# Side-chain swaps in a minibinder against N-alpha-acetyltransferase 20

The target is N-alpha-acetyltransferase 20.

Target sequence: MTTLRPFNCDDLFKFNNVNLDTLTETYAIPFYMQYLAHWPEYFQVAESPTGEIMGYIMGKSEGQPDSWHGHVTALTVAPEYRRLGVAGVLMNWLEEISEKKDAWFVDLYVRVSNTVAISMYKSLGYTVYRTVLEYYSGDPDEDAYDMRKALSRDVEKKSIVPLEHPVRLDDCD

Starting binder: MSEKERIFEQMIEAARSFQERLRASGGANADELIAEFMRQMEEKMKHFESDADFNEFLYDYYRNR

Predicted complex (target, then binder):
Amino acid sequence: MTTLRPFNCDDLFKFNNVNLDTLTETYAIPFYMQYLAHWPEYFQVAESPTGEIMGYIMGKSEGQPDSWHGHVTALTVAPEYRRLGVAGVLMNWLEEISEKKDAWFVDLYVRVSNTVAISMYKSLGYTVYRTVLEYYSGDPDEDAYDMRKALSRDVEKKSIVPLEHPVRLDDCD
Amino acid sequence: MSEKERIFEQMIEAARSFQERLRASGGANADELIAEFMRQMEEKMKHFESDADFNEFLYDYYRNR
């Protein structure tokens, strides 16, 4: 039912239920286009049989050689398409690309209050690696979990051994 | 076709041209290509009264396609 395809630039005009707001969203059009330019292999759209956009994933590979990893920058699934495995299919794509790039792990950040997303990531094999204090700006600020899944290169699973103490964003360098 | 439709078709063409040039360059001049695309989009958006006007146009445009 669900098919993955590469993101095309004109999808910006059809993008989700709020595609029109990309001209005014926090993720401005240049942000999306940088990912299309540098990591197009990660940038996939999940499409229904009738051509509706069900969700998308954006990501990148980054890090030093001993911490080379895939990163989930954005994962979006429209509410009406939940429980169809769309998030899992999109995440698996990014994980497979990261495997081909010889990454050690995949990581992502998620609001500590987003229990639905956290449960979903755990069901996909992700674990909390650390807490990043006040990662999300707001009133009040909110902590993030840095969640990781080890890939096949990390035989000993050293990349996902949790840190004992929270860190601040400026310590994550 | 209406003026808004003509302008939007030009926006679509600009998006496709950008992606073709990006693919051809392998991403080497992405910053320059993105800047050019954004200038074209900003110019085309002047033909719409507001973001809301553009959103309403897009809803009608894709509903009939």
């Amino acid at each position: 039912m669900t098919t993955l395809r590469p993101f095309n630039c004109d999808d910006l005009f059809k993008f989700n239920n709020v595609n029109l707001d990309t001209l005014t969203e926090t993720y401005a059009i240049p942000f999306y286009m940088q990912y299309l330019a540098h990591w197009p292999e990660y940038f996939q759209v999940a499409e229904s049989p009738t051509g509706e956009i069900m969700g998308y994933i954006m990501g990148k590979s980054e890090g030093q050689p001993d911490s080379w990893h895939g990163h989930v920058t954005a994962l979006t699934v429209a509410p009406e398409y939940r429980r169809l495995g769309v998030a899992g299919v999109l995440m698996n794509w990014l994980e497979e690309i990261s495997e081909k790039k010889d990454a050690w792990f995949v990581d992502l950040y998620v609001r500590v209050s987003n229990t639905v997303a956290i449960s979903m990531y755990k069901s996909l094999g992700y674990t909390v690696y650390r807490t990043v204090l006040e990662y999300y700006s707001g009133d009040p600020d909110e902590d993030a979990y840095d969640m990781r899944k080890a890939l096949s290169r990390d035989v000993e699973k050293k990349s996902i051994v949790p840190l004992e103490h929270p860190v601040r964003l400026d310590d994550c360098d | 076709m209406s003026e808004k439709e003509r302008i939007f078709e030009q926006m679509i063409e600009a998006a496709r041209s950008f992606q073709e040039r990006l693919r051809a360059s392998g991403g080497a001049n992405a910053d320059e290509l993105i800047a050019e695309f954004m200038r074209q989009m900003e110019e085309k958006m002047k033909h719409f009264e507001s973001d809301a006007d553009f959103n309403e146009f897009l809803y009608d445009y894709y509903r009939n396609r």

Every structure and binding outcome described here is a computational prediction, not a measurement.

## Trial 1: p.Ala15Asp + p.Arg16Lys + p.Asn55Gln

The starting binder is the first template, the design to beat. On its first helix, Ala15 rests against target Cys9 and Arg16 forms a salt bridge with target Asp10; Asn55, on the third helix, has no steady partner.

Predicted affinity falls sharply, and the variant cannot be placed reliably. Aspartate may be repelled by target Asp10, though no swap is tested alone.

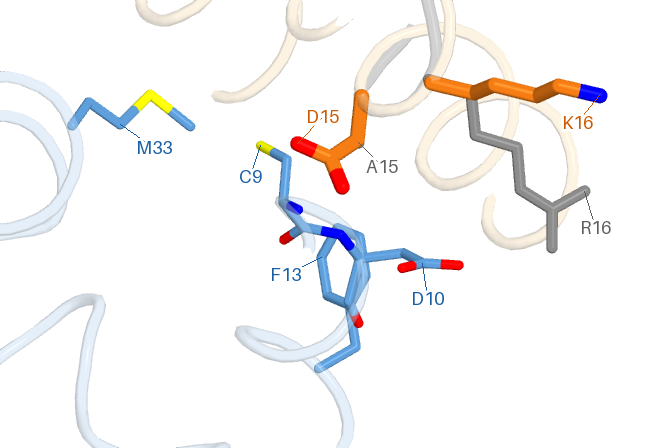
The p.Ala15Asp + p.Arg16Lys swaps are overlaid on the template's pose near target Cys9 and Asp10, with old side chains gray, new ones orange and target residues blue. Here and below, any dashes link polar atoms that lie close in one sampled model; a bond that most other predictions lack is treated as absent in the text.

## Trial 2: p.Gly27Ala

Gly27, in the loop after the binder's first helix, grazes target Ala37 and His38.

The modelled interaction gets stronger, and this variant becomes the template. Ala27 settles against target His38, so its methyl group probably adds useful packing and may also steady the loop.

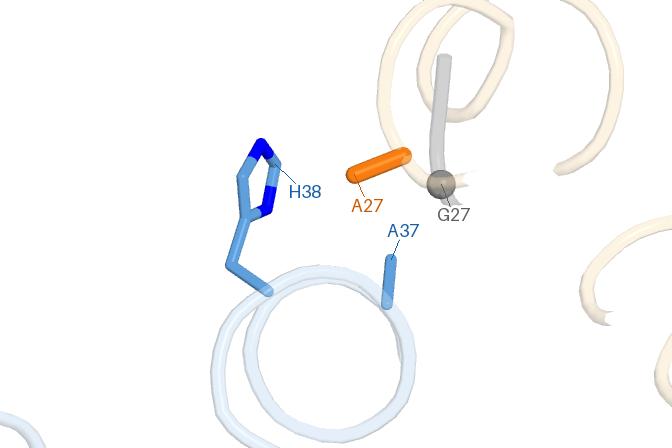
The p.Gly27Ala swap appears beside target Ala37 and His38.

## Trial 3: p.Tyr62Ile

On the binder's third helix, Tyr62 lies against target Phe13 and Lys14.

The variant is expected to be a weaker binder. Isoleucine hardly reaches either residue, suggesting that a short, branched side chain cannot cover the same surface.

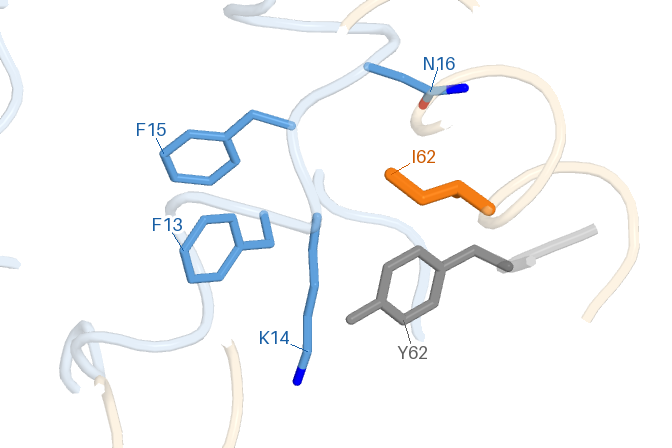
Target Phe13, Lys14 and Asn16 are drawn around p.Tyr62Ile.

## Trial 4: p.Met38Pro

Met38, in the binder's second helix, contacts target Ile29 and Pro30.

With proline, predicted affinity falls steeply. The residue keeps only Pro30, while binder Gln19 loses target Leu36 and binder Asp31 loses its hydrogen bond to target Gln34. Proline lacks the amide hydrogen that helices rely on, so distortion could explain these distant losses.

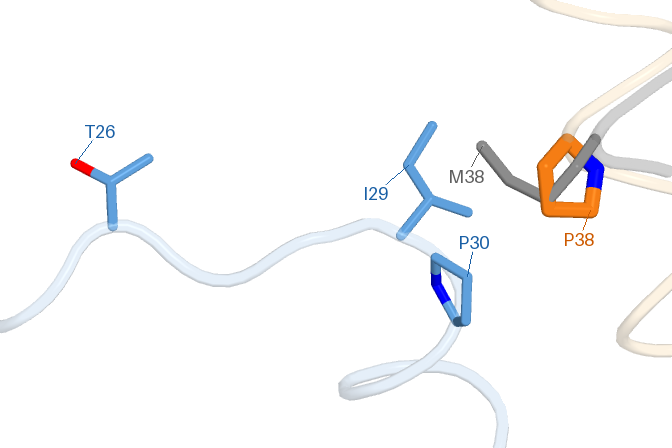
The p.Met38Pro swap is shown with target Ile29 and Pro30.

## Trial 5: p.Gln19Ile + p.Phe37Asp + p.Leu58Asp

Each binder helix receives one swap. Gln19 hydrogen-bonds to the target's Asn8 and Cys9 backbone and touches its Leu36. Phe37 meets target Cys9, Ile29 and Met33, while Leu58 brushes target Phe13.

The modelled interaction gets much weaker, and no dependable arrangement emerges. Removing glutamine's hydrogen bonds and putting charges in hydrophobic positions are both plausible causes.

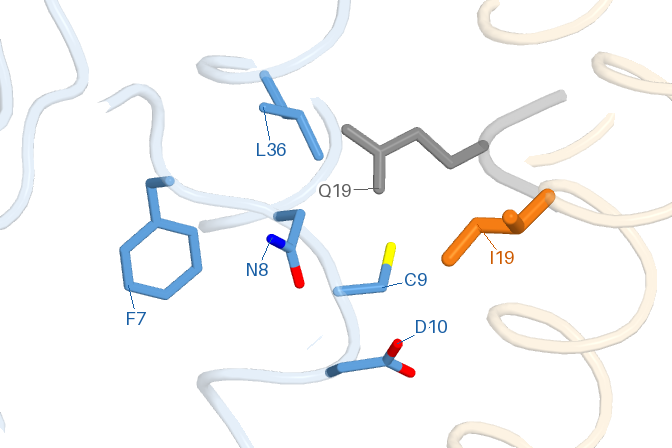
Target Asn8, Cys9 and Leu36 accompany p.Gln19Ile.

## Trial 6: p.Leu22His

Leu22, late in the binder's first helix, nestles against target Leu36 and Ala37.

A far weaker binder is expected. His22 touches Ala37 and hydrogen-bonds to its backbone, but leaves Leu36. Binder Gln19 also loses Leu36, and binder Ala27 loses target His38. The new polar bond apparently cannot repay the lost packing.

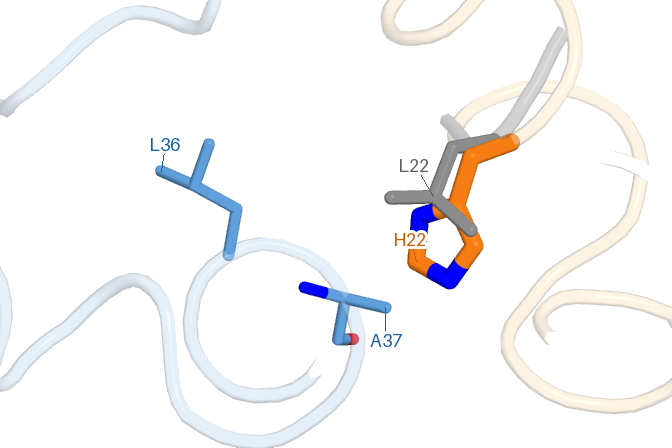
The p.Leu22His swap is drawn with target Leu36 and Ala37.

## Trial 7: p.Phe54Tyr

Phe54, on the binder's third helix, leans on target Phe13.

Predicted affinity is essentially unchanged, and the template keeps phenylalanine. Tyr54 only skims Phe13, which suggests that close contact from this position is dispensable.

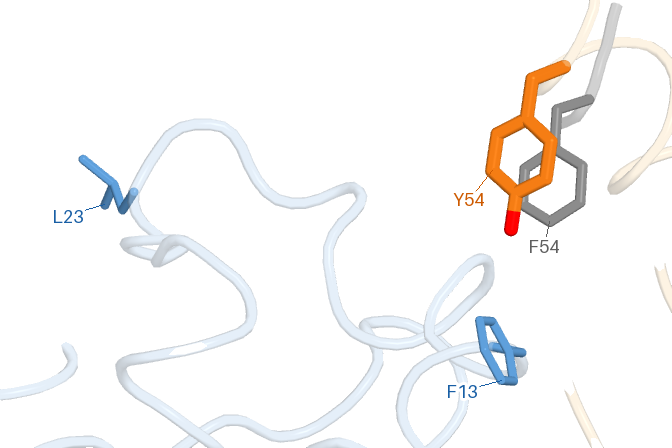
Target Phe13 and Leu23 appear with p.Phe54Tyr.

## Trial 8: p.Met11Ser

Met11 reaches target Phe13 from the binder's first helix.

The modelled interaction gets weaker. Serine scarcely meets the ring and is probably too short and polar to replace methionine's hydrophobic surface.

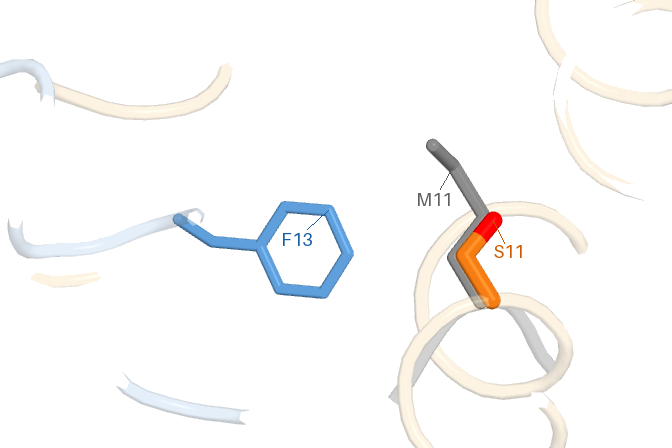
The p.Met11Ser swap is shown beside target Phe13.

## Trial 9: p.Met41Leu

Met41 also contacts target Phe13, from the binder's second helix.

Predicted affinity rises, and Leu41 joins the template. Leucine touches the same ring, so the contacts do not explain the gain. Being less flexible than methionine, it may give up less freedom on packing.

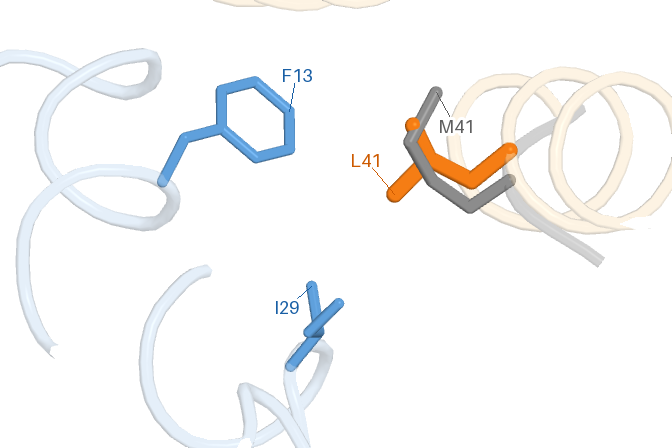
Target Phe13 and Ile29 are drawn near p.Met41Leu.

## Trial 10: p.Phe8His + p.Asp51Ala + p.Asn55Arg

Phe8, on the binder's first helix, sits against target Phe13. On the third, Asp51 grazes target Thr24 and Asn55 grazes target Asn16.

This variant is expected to be a stronger binder, and all three swaps enter the template. His8 retains Phe13, Ala51 has no steady partner, and Arg55 lies against Asn16, hydrogen-bonding to it through the binder's backbone. Binder Leu58 also closes onto target Phe13. The third helix may sit better, but no single swap can take the credit.

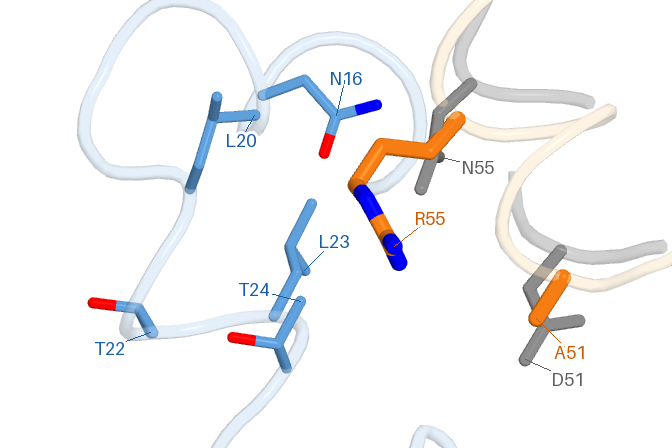
The p.Asp51Ala + p.Asn55Arg swaps appear with target Asn16, Leu20 and Thr24.

## Trial 11: p.Ala15Lys + p.Ala27Arg + p.Leu41Val

In the current template, Ala15 touches target Cys9 and Asp10, Ala27 touches target His38, and Leu41 touches target Phe13 and Ile29.

Predicted affinity falls a long way, with no trustworthy placement of the binder. As in trial 1, a large loss accompanies a bigger, charged residue at position 15. Space there may be tight, although the other swaps could be responsible.

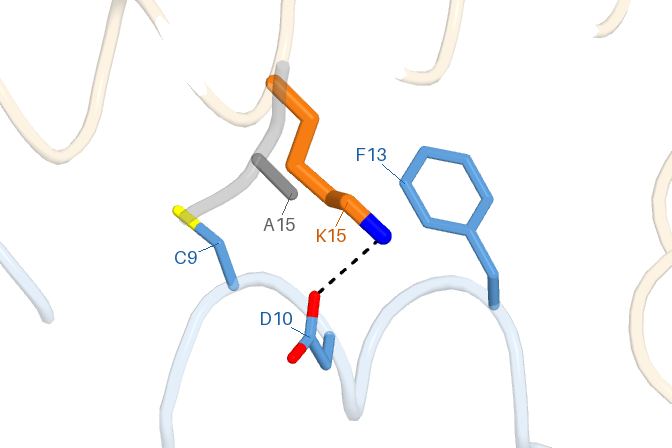
Target Cys9, Asp10 and Phe13 are shown around p.Ala15Lys.

## Trial 12: p.His8Leu + p.Arg55His + p.Tyr62Trp

Binder His8 contacts target Phe13, binder Arg55 engages target Asn16, and binder Tyr62 covers target Phe13 and Lys14.

Together, the swaps make the modelled interaction weaker. Leu8 keeps Phe13, and His55 trades Asn16 for target Leu20. Trp62 keeps both partners and adds a hydrogen bond to the Phe13 backbone. These contacts reveal no clear culprit, and show that a new hydrogen bond does not guarantee a gain.

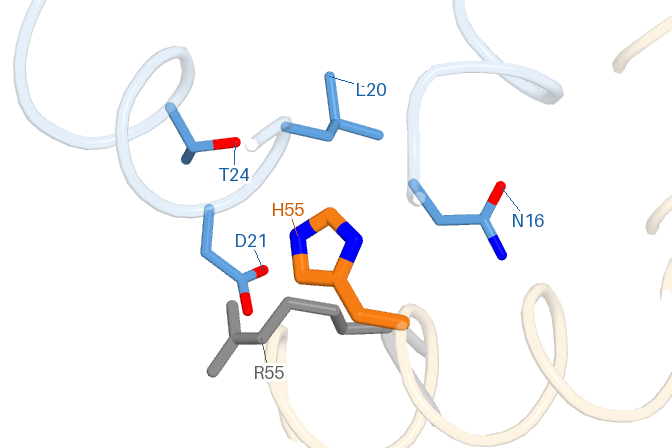
The p.Arg55His swap is drawn with target Asn16 and Leu20.

## Trial 13: p.Arg16Phe

Binder Arg16 lies against target Asp10 and pairs with its negative charge.

Predicted affinity falls. Phe16 still touches Asp10 but cannot form the salt bridge, a likely cause of the decline. The binder also loses Gln19's hydrogen bond to target Asn8, Leu22's contact with target Leu36 and Leu41's with target Ile29.

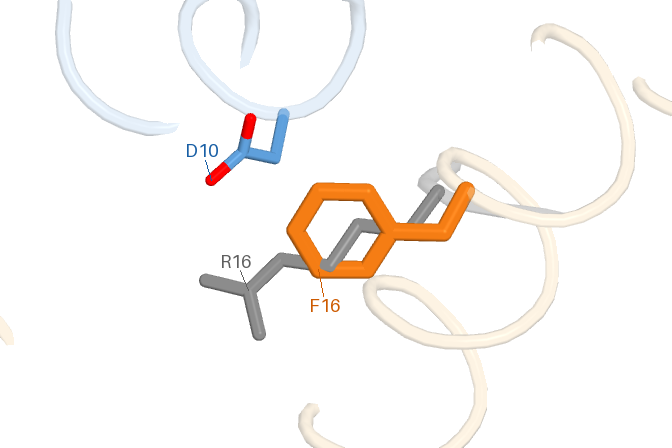
Target Asp10 appears beside p.Arg16Phe.

## Trial 14: p.Tyr62Phe

This swap removes only the hydroxyl from binder Tyr62, which rests on target Phe13 and Lys14.

The result is expected to be a much weaker binder, and its position on the target is uncertain. Every replacement tried here lacks the hydroxyl, so that group may matter. However, the contacts do not explain why this loss exceeds isoleucine's in an earlier template.

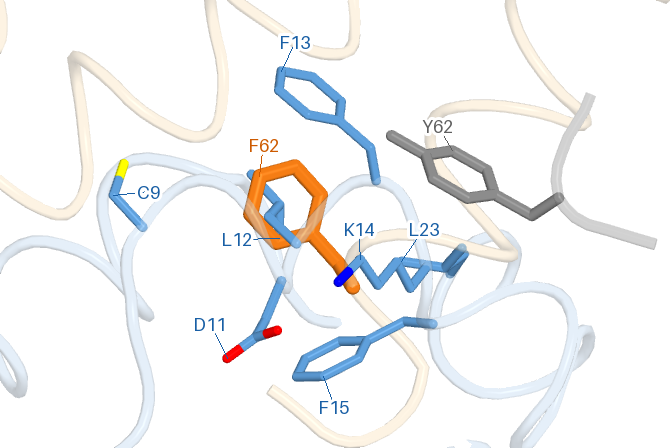
The p.Tyr62Phe variant is overlaid on the template's pose near target Phe13 and Lys14.

## Trial 15: p.Leu58Tyr

Leu58, on the binder's third helix, presses against target Phe13.

The modelled interaction gets far weaker. Tyr58 instead touches target Asn17 and hydrogen-bonds to the backbone of target Lys14. Binder Ala15 gains Phe13, but binder Phe54 loses it, and the hydrogen bonds to target Asn8 and Asn16 disappear. The bulkier ring probably does not fit leucine's space and shifts the interface.

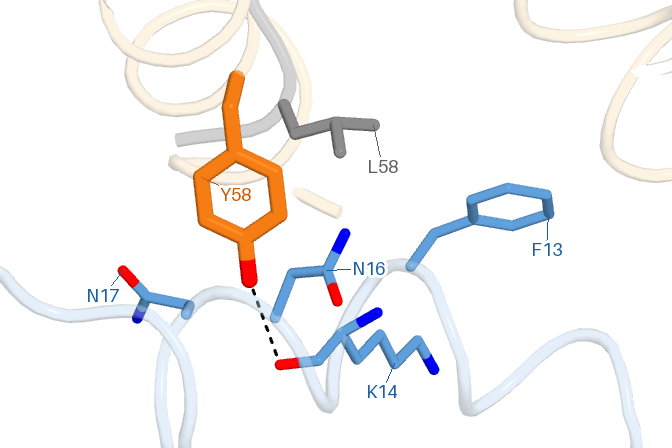
Target Phe13, Lys14, Asn16 and Asn17 accompany p.Leu58Tyr.

## Trial 16: p.Arg55Ser

Binder Arg55 meets target Asn16 through packing and a backbone hydrogen bond.

Predicted affinity holds roughly steady, and the template stays. Ser55 only brushes target Asn16 and Leu20, suggesting that arginine is not essential to the gain in trial 10.

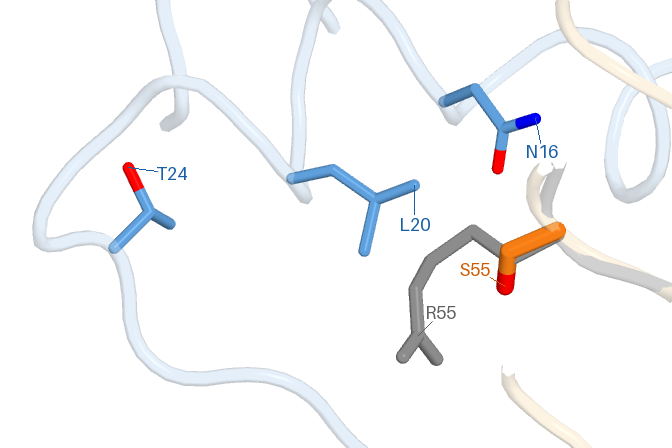
The p.Arg55Ser swap is shown with target Asn16 and Leu20.

## Trial 17: p.Ala28Glu + p.Ala52Glu + p.Tyr59Arg

Ala28, in the binder's loop, and Ala52, on its third helix, have no steady target partners. Binder Tyr59 lightly touches target Asn16 and Asn17.

The modelled interaction is about as strong as before, and the swaps are not kept. None of the new residues consistently contacts the target, so their charges probably face solvent. Binder Arg55 loses its hydrogen bond to target Asn16 without evident cost.

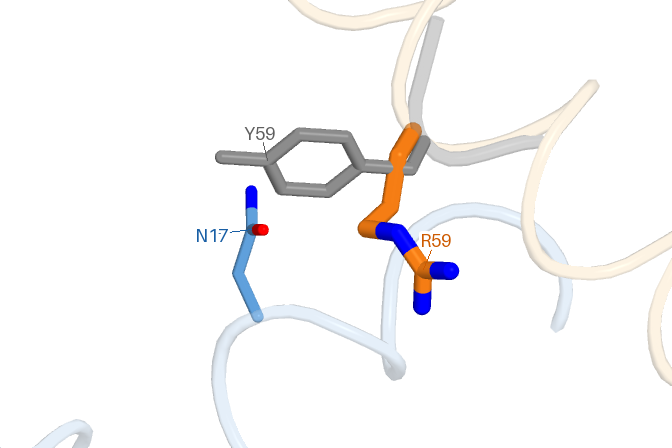
Target Asn17 is drawn with p.Tyr59Arg.

## The final design: p.Phe8His + p.Gly27Ala + p.Met41Leu + p.Asp51Ala + p.Asn55Arg

The template from trial 10 is the best overall, with predicted affinity far above the starting binder's.

Final sequence: MSEKERIHEQMIEAARSFQERLRASGAANADELIAEFMRQLEEKMKHFESAADFREFLYDYYRNR

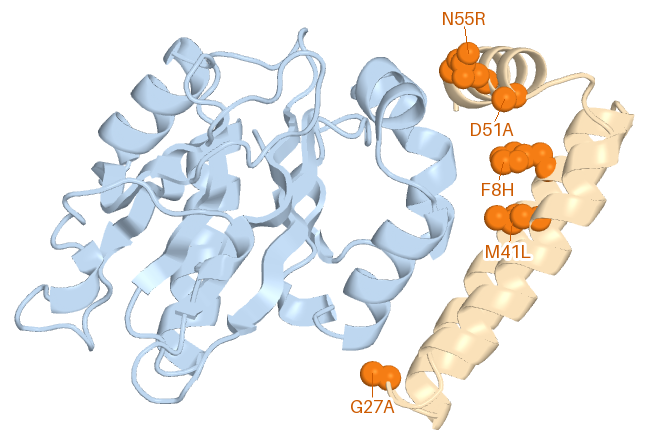
The final complex shows the target in pale blue and the binder in pale orange, with side chains that differ from the start as orange spheres.

## What this target wants from a binder

The predictions favor a largely hydrophobic cradle around target Phe13, formed by binder His8, Met11, Ile12, Leu41, Phe54, Leu58 and Tyr62. Single swaps support a long nonpolar side chain at 11, leucine at 41 and 58, and tyrosine specifically at 62.

Elsewhere on the binder, they favor Arg16 opposite target Asp10, Leu22 against target Leu36 and Ala37, Ala27 beside target His38, and Met38 over target Ile29 and Pro30. A small Ala15, a hydrogen-bonding Gln19 and an aromatic Phe37 also seem worth keeping, though that evidence comes from combined swaps. Binder positions 28, 52, 54, 55 and 59 tolerate some variation.

The predictions disfavor proline within the second helix, extra bulk at 58, and small or polar replacements for Met11 and Leu22. Here, preserving close packing generally fares better than trading it for a new hydrogen bond.